The starting design is a 73-residue helical minibinder, modelled against a patch of strands and loops that includes both ends of the target chain. The target is a sulfatase-modifying factor enzyme-like domain-containing protein from unclassified Chloroflexota, possibly a single domain of it.

Target sequence: MSVAEPDTVIVPPGDALLGDPVRTEHVNVFAIARRPVTNAEYARYRPAHAPADDAPVRGLSWADAVGYCRWLTTSTGHIYRLPDEREWEKAARAGVLEEPGQLEWTNSWAEGRVLRGGDDPARRRYAGDDLAEVGFRVVRGMTGR

Starting binder sequence: SIYEIVLNQMKKLIIKLLKEPGITEKEFDKKKDEFIKATAPFLSKEELEKLEDFANDLDGVDFANENYGKDLQ

Folding the sequences together gives this model.
Amino acid sequence: MSVAEPDTVIVPPGDALLGDPVRTEHVNVFAIARRPVTNAEYARYRPAHAPADDAPVRGLSWADAVGYCRWLTTSTGHIYRLPDEREWEKAARAGVLEEPGQLEWTNSWAEGRVLRGGDDPARRRYAGDDLAEVGFRVVRGMTGR
Amino acid sequence: SIYEIVLNQMKKLIIKLLKEPGITEKEFDKKKDEFIKATAPFLSKEELEKLEDFANDLDGVDFANENYGKDLQ
């Protein structure tokens, strides 16, 4: 049973000006989904999920997002994961992300699990008690699997 | 050797593809596979396996991370 995979765009490796104030940071090559995971896509992992429309999924815990990535990996044979915050920011600043306005889980930890998204690509945020507006997008591994 | 020439061309291809704005991983893999197919008649079985391993595993990713933005010959 095949599962449809998101289109990913490759972001080349190298130094990027990230943060506020900006600093030079190295980011290795990665392939990131242009769009957040949708309700329809998430519903393939969790059929009881509703709505099952094409809007970005939201209201998920970090563990839910990681679970989706692990399920997608097992289902497709290609490695998927959450982006790190620097990967997310580099992609956002490069203009390759669609729909970056919703808060998205990252695989980064600082004073808590880091979120990115909104109108400022450099802004680090943390999940409070309100997960209503938090979704995610995936990164695909660059090995031949 | 012929293998060394082909490997260097694969390395240059990888860097060229990474410079293409908005290239998808599917397009990236497709171009590598096309190159492998085109060069396969000039390689031994062992050399072809080495090229495929480089193109499709961590050695190729490590090459890209270490060499993108540097001069290649």

Binder Ile23 and Glu25 pair their backbones with target Ile10 and Thr8, and binder Gly22 makes a backbone hydrogen bond to target Arg34. Salt bridges join binder Glu25 and Lys26 to target Arg140 and Asp7. Binder Phe28 rests against target Ile10 and Met142, while binder Val61 and Leu58 cover target Met142 and Thr143. Farther along, binder Asn65 meets target Asn28 and Val29, and binder Tyr68 lies on target Pro12 and Pro13.

All structures and binding effects here are computed, not measured. Each trial is made from and compared with the current lead, the best design up to that point.

Trial 1 combines N56Q and V61F, and the pair is predicted to be harmful. In the starting design, binder Asn56 only grazes target Thr143 and Gly144, while binder Val61, in helix 4, sits against target Met142. The variant cannot be placed reliably, so its contacts are unknown. A phenyl ring may be too large for the space valine fills, but the effects of the two changes cannot be separated.

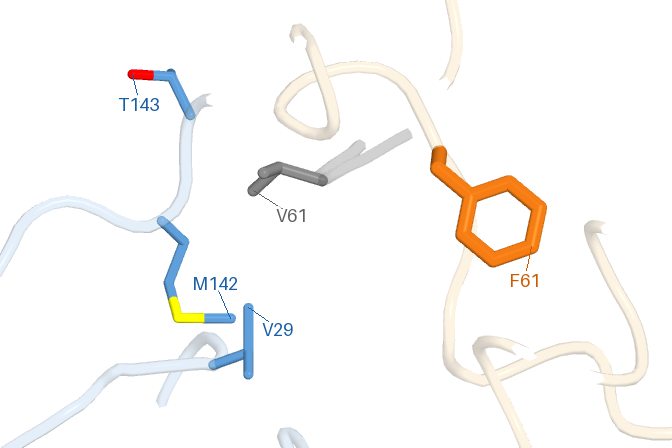
V61F near target Val29, Met142 and Thr143, overlaid on the earlier design's pose, with the old side chain gray, the new one orange and target residues blue. These views use one predicted model apiece and draw its polar contacts as dashes; the text follows the consensus of the predictions, so the two can differ.

Trial 2, N56F, is predicted to be very helpful. Where asparagine hardly reached the target from helix 3, Phe56 lies against target Gly144 and Arg145 and forms a backbone-to-backbone hydrogen bond with that glycine. Binder Asp33 also gains a salt bridge to target Arg145. Glycine leaves its backbone exposed and arginine has a long, partly nonpolar side chain, so together they plausibly make a good bed for a flat ring. The N56F variant becomes the current lead.

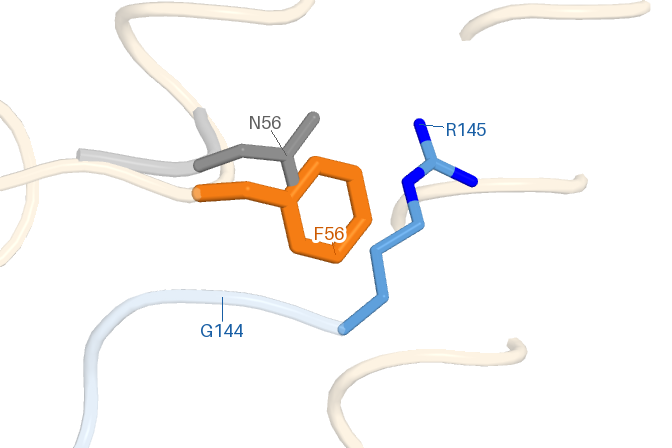
N56F beside target Gly144 and Arg145.

Trial 3 makes L58S and A64W, with a strongly harmful predicted effect. Both positions are in binder helix 4, where Leu58 leans on target Thr143 and Ala64 just brushes target Pro13. No dependable pose emerges afterward. Serine gives up nonpolar surface and tryptophan adds considerable bulk, and either could be responsible.

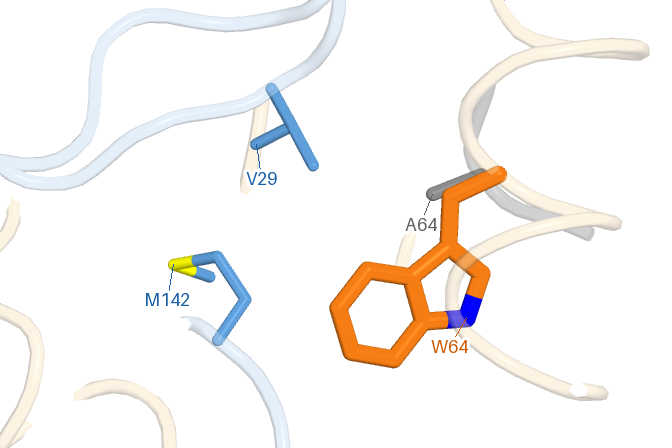
A64W with target Val29 and Met142.

In trial 4, L18Y and T24E together are predicted to be very harmful. Binder Leu18, in helix 1, lightly touches target Ile10, Pro12, Pro13 and Val29. Binder Thr24, in the following loop, skims target Thr8, Val9, Ile10 and Arg34. The variant's placement is uncertain. Crowding by tyrosine is one possible cause, and a new charge beside the paired backbones is another.

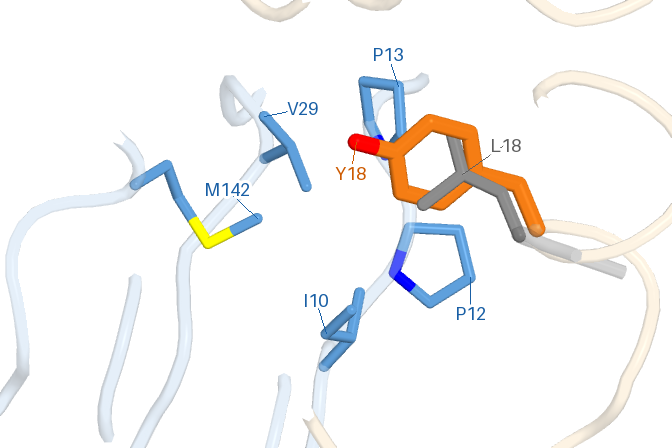
L18Y with target Ile10, Pro12, Pro13, Val29 and Met142.

Trial 5 pairs D33A with E52L and is predicted to be harmful. Alanine removes the salt bridge from binder helix 2 to target Arg145 and makes no lasting contact of its own. In binder helix 3, Leu52 settles against that arginine, which Glu52 had only grazed. The added packing apparently does not make up for removing two acidic groups near a positive charge.

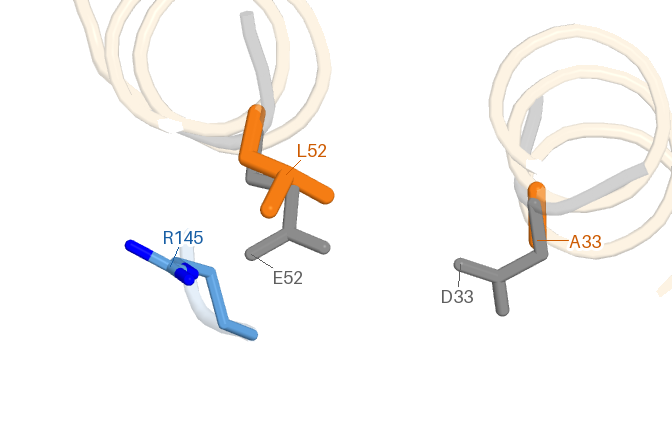
E52L and D33A around target Arg145.

For trial 6, L18V, the prediction is strongly harmful. Binder Leu18 has only faint contact with target Ile10, Pro12, Pro13 and Val29, yet with valine there is no trustworthy model of the complex. Those contacts hardly explain so large an effect. Valine is shorter and less suited to a helix, so leucine may support the binder's fold as well as fitting the edge of this nonpolar patch.

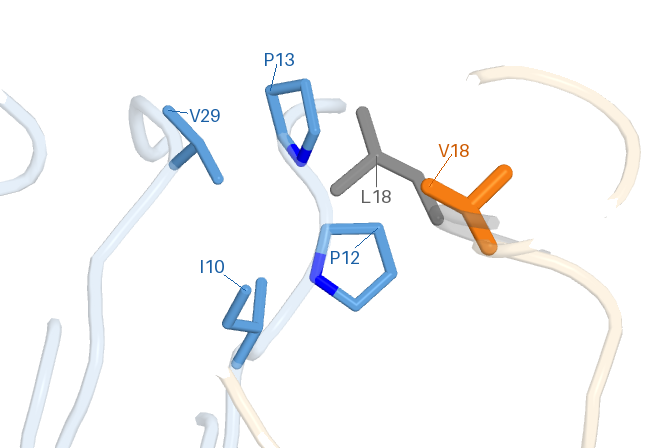
L18V overlaid on the earlier design's pose, with target Ile10, Pro12, Pro13 and Val29.

Trial 7, K30R, is predicted to be harmless, leaving the design about level. Neither lysine nor arginine at this helix 2 position keeps a contact with the target, and the positive charge is preserved. The change is not carried forward.

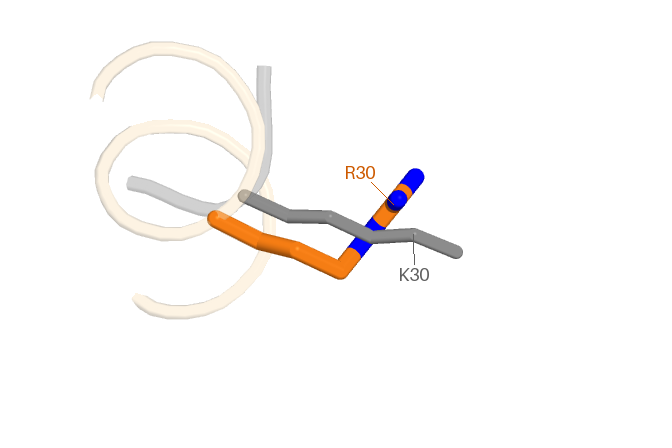
K30R, with no target residue close enough to draw.

Trial 8 introduces V61E, a change predicted to be very harmful. Glu61 still lies against target Met142, as valine did, and also reaches target Val29. However, binder Ile23 stops packing against target Ile10, and binder Leu58 against target Thr143. A carboxylate is costly to bury among nonpolar side chains, and accommodating it may loosen the wider interface.

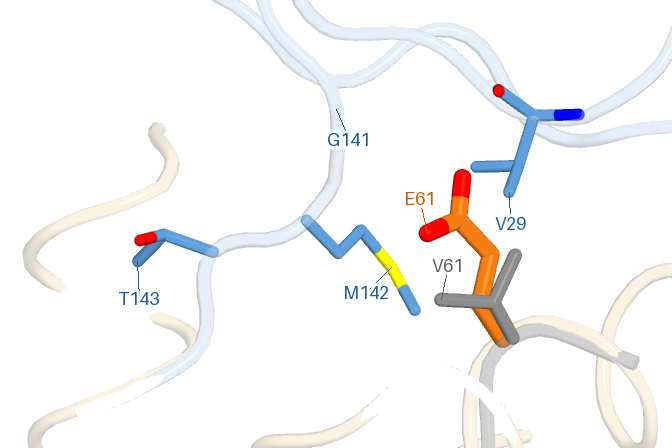
V61E among target Val29, Gly141, Met142 and Thr143.

In trial 9, E52M is predicted to be harmful. The slight contact between binder Glu52 and target Arg145 disappears with methionine, and binder Asp33 loses its salt bridge to the same arginine. Glutamate may help hold that side chain in position, a reading that also fits the variant carrying E52L.

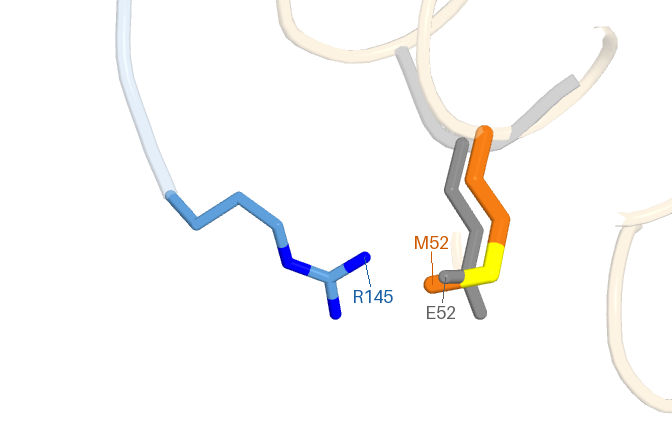
E52M near target Arg145.

Trial 10 makes L58K, and the computed effect is harmful. Leucine rests firmly against target Thr143, whereas lysine scarcely meets it. Binder Val61 picks up contact with that threonine, but the design still falls behind. One possible reason is that a positive charge is unwelcome near a target segment bearing Arg140 and Arg145.

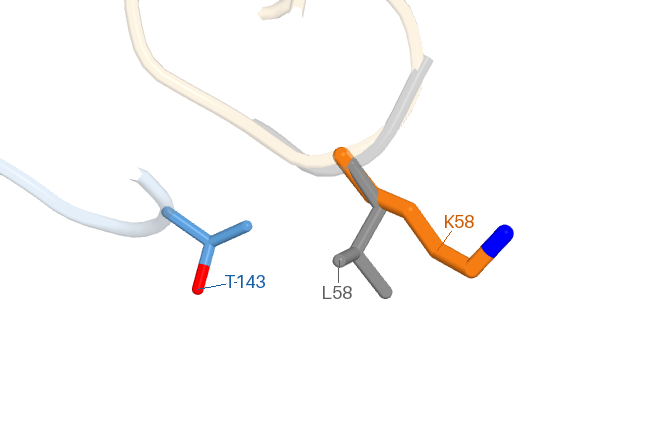
L58K beside target Thr143.

Trial 11, Y68V, is predicted to be highly harmful. Binder Tyr68, in the loop after helix 4, covers target Pro12 and Pro13, and the valine variant finds no well-defined position on the target. Aromatic rings stack well against proline, and a small branched side chain probably cannot supply the same surface.

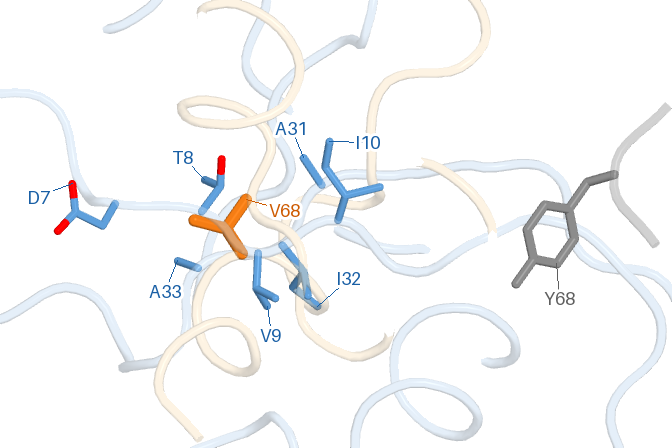
Y68V overlaid on the earlier design's pose, with target residues including Thr8, Val9, Ile10 and Ala31.

Trial 12 joins I23T to Y68F, a combination predicted to be very harmful. In the current lead, binder Ile23 meets target Ile10 through both backbone and side chain, while binder Tyr68 lies on the target's two prolines. The new pose is too uncertain to read. Threonine makes position 23 smaller and more polar, and phenylalanine keeps the ring at 68 but drops its hydroxyl. The trial does not show which matters more.

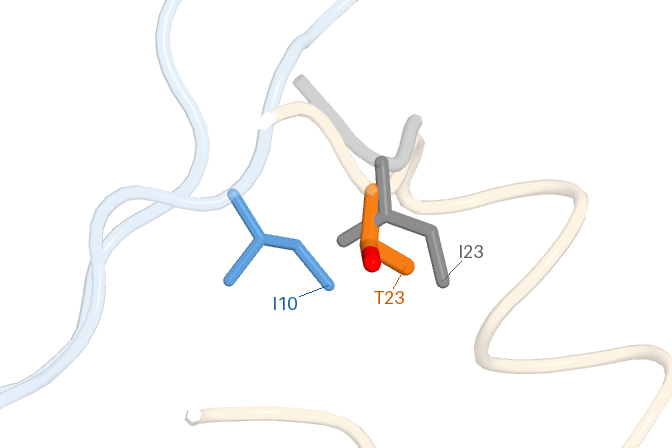
I23T beside target Ile10.

With D57T, trial 13 is predicted to be harmful. This binder residue sits in the loop between helices 3 and 4, and it only brushes target Thr143 before and after. Binder Asp29 even gains a salt bridge to target Arg140, so the contacts do not explain the result. Threonine's branched side chain may suit the turn poorly.

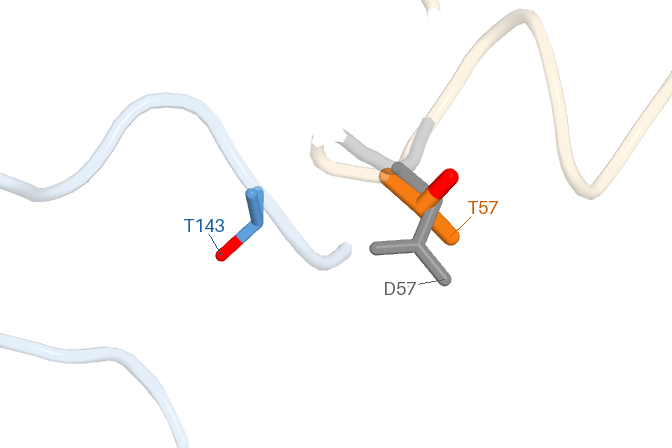
D57T near target Thr143.

Trial 14, D33E, has a harmful predicted effect. Binder Asp33 forms a salt bridge with target Arg145, but Glu33 holds no consistent contact despite carrying the same charge. The extra methylene probably moves the carboxylate out of position or leaves it too mobile, which suggests that length matters here along with charge.

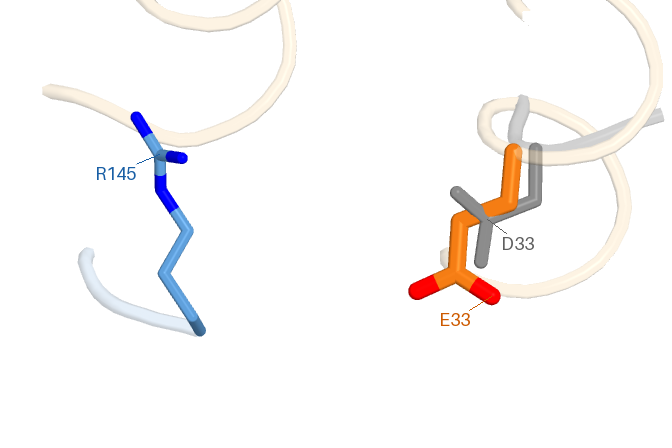
D33E near target Arg145.

In trial 15, F42K is predicted to be helpful. Neither side chain at this helix 2 position has a stable contact with the target, so the interface offers no direct explanation. If the site faces solvent, lysine may suit the binder's surface better than a hydrophobic ring. The current lead now carries N56F and F42K.

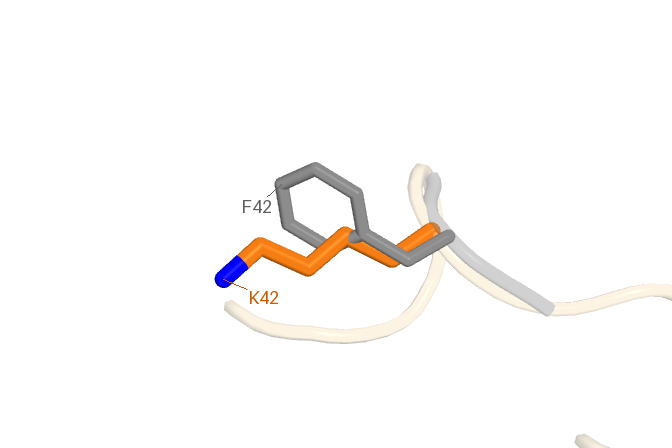
F42K, with no target residue near enough to show.

Trial 16 combines I23M and L58Q and is predicted to be harmless, with no clear gain or loss. Binder Met23 keeps the backbone hydrogen bond to target Ile10 but not isoleucine's packing, and binder Gln58 only skims target Thr143. Lighter packing at these sites thus seems tolerable, at least in this combination, which hints that lost contact alone does not explain L58K. Neither change is kept.

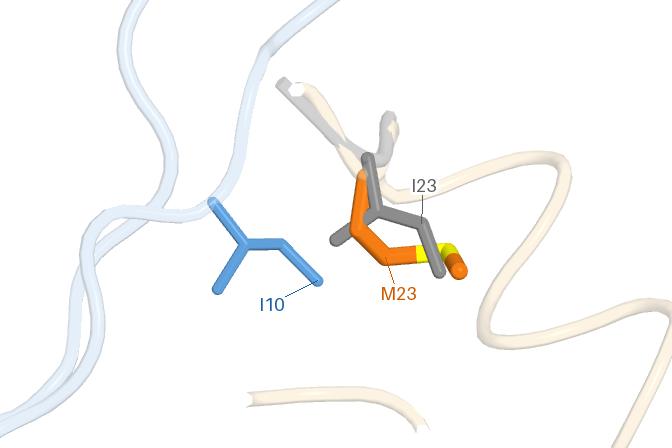
I23M beside target Ile10.

For trial 17, D33L with N65Y, the predicted effect is severely harmful. Leucine cannot replace the salt bridge from binder Asp33 to target Arg145. In helix 4, binder Asn65 sits against target Asn28 and hydrogen-bonds to the backbone of target Val29, a close fit that tyrosine is unlikely to reproduce. The variant has no reliable bound model, and neither change can be singled out.

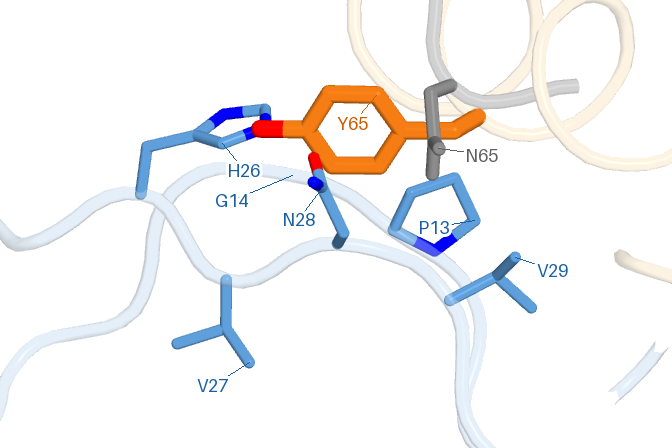
N65Y overlaid on the earlier design's pose, with target residues including Pro13, His26, Asn28 and Val29.

Trial 18 makes E25A and D57G, which together are predicted to be helpful. Binder Glu25, in helix 2, had a salt bridge to target Arg140, an additional hydrogen bond to target Thr8, and packing against target Ile10 and Ala31. Ala25 gives these up but retains the backbone pairing with that threonine and still rests against the arginine. Binder Gly57, like the aspartate before it, just touches target Thr143. Elsewhere, binder Glu52 now packs against target Arg145, while binder Lys26 loses its salt bridge to target Asp7. The contacts alone do not account for the gain. Alanine may favor the helix and glycine may ease the turn, but neither is tested alone. Both are carried forward.

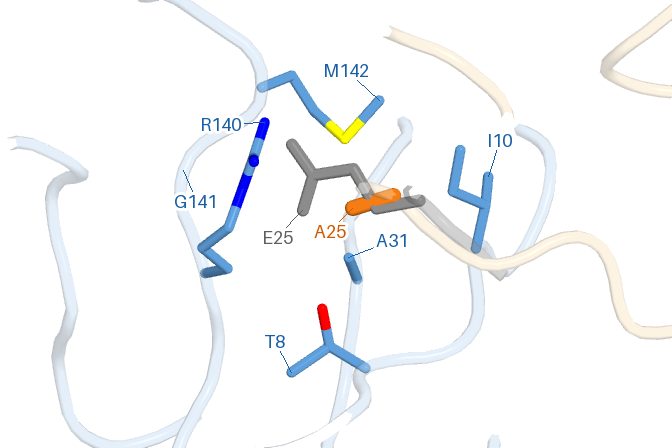
E25A with target Thr8, Ile10, Ala31, Arg140, Gly141 and Met142.

The best design overall carries E25A, F42K, N56F and D57G. It is predicted to be far better than the start, and its interface is modelled with confidence.

Final binder sequence: SIYEIVLNQMKKLIIKLLKEPGITAKEFDKKKDEFIKATAPKLSKEELEKLEDFAFGLDGVDFANENYGKDLQ

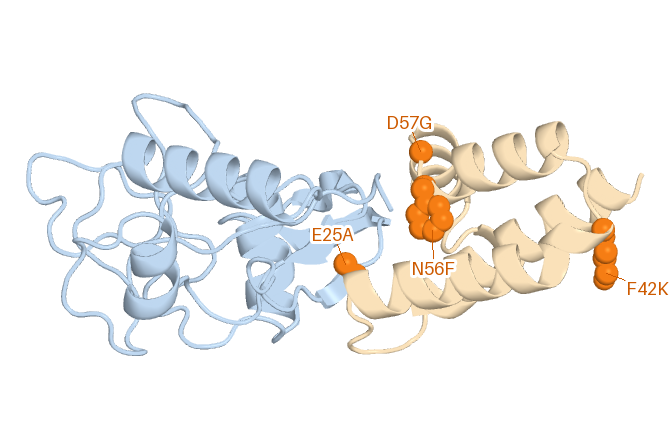
The whole final complex, with the target pale blue, the binder pale orange and side chains that differ from the start as orange spheres.

Against this target, the predictions favor a binder that holds both ends of the chain. At the target's C-terminus, they favor phenylalanine at binder position 56, lying on target Gly144 and Arg145. Binder Asp33 and Glu52 both form salt bridges to that arginine in the final model, and binder Asp29 pairs with target Arg140. Near the target's N-terminus, binder positions 23 and 25 supply backbone hydrogen bonds to target Ile10 and Thr8. Their side chains have some latitude, with isoleucine or methionine at 23 and as little as alanine at 25, though both alternatives appear only alongside another change.

The favored designs also keep a nonpolar center, with binder Phe28 and a compact Val61 against target Met142, binder Leu58 on target Thr143, and binder Leu18 at the edge. Binder Asn65 offers a small amide to the backbone of target Val29, and binder Tyr68 a ring to target Pro12 and Pro13. Away from the interface, lysine is preferred to phenylalanine at binder position 42. On the binder, the predictions argue against an acid at 61, valine at 18 or 68, lysine at 58, threonine at 57, a nonpolar replacement for Glu52, and even a modest lengthening of Asp33.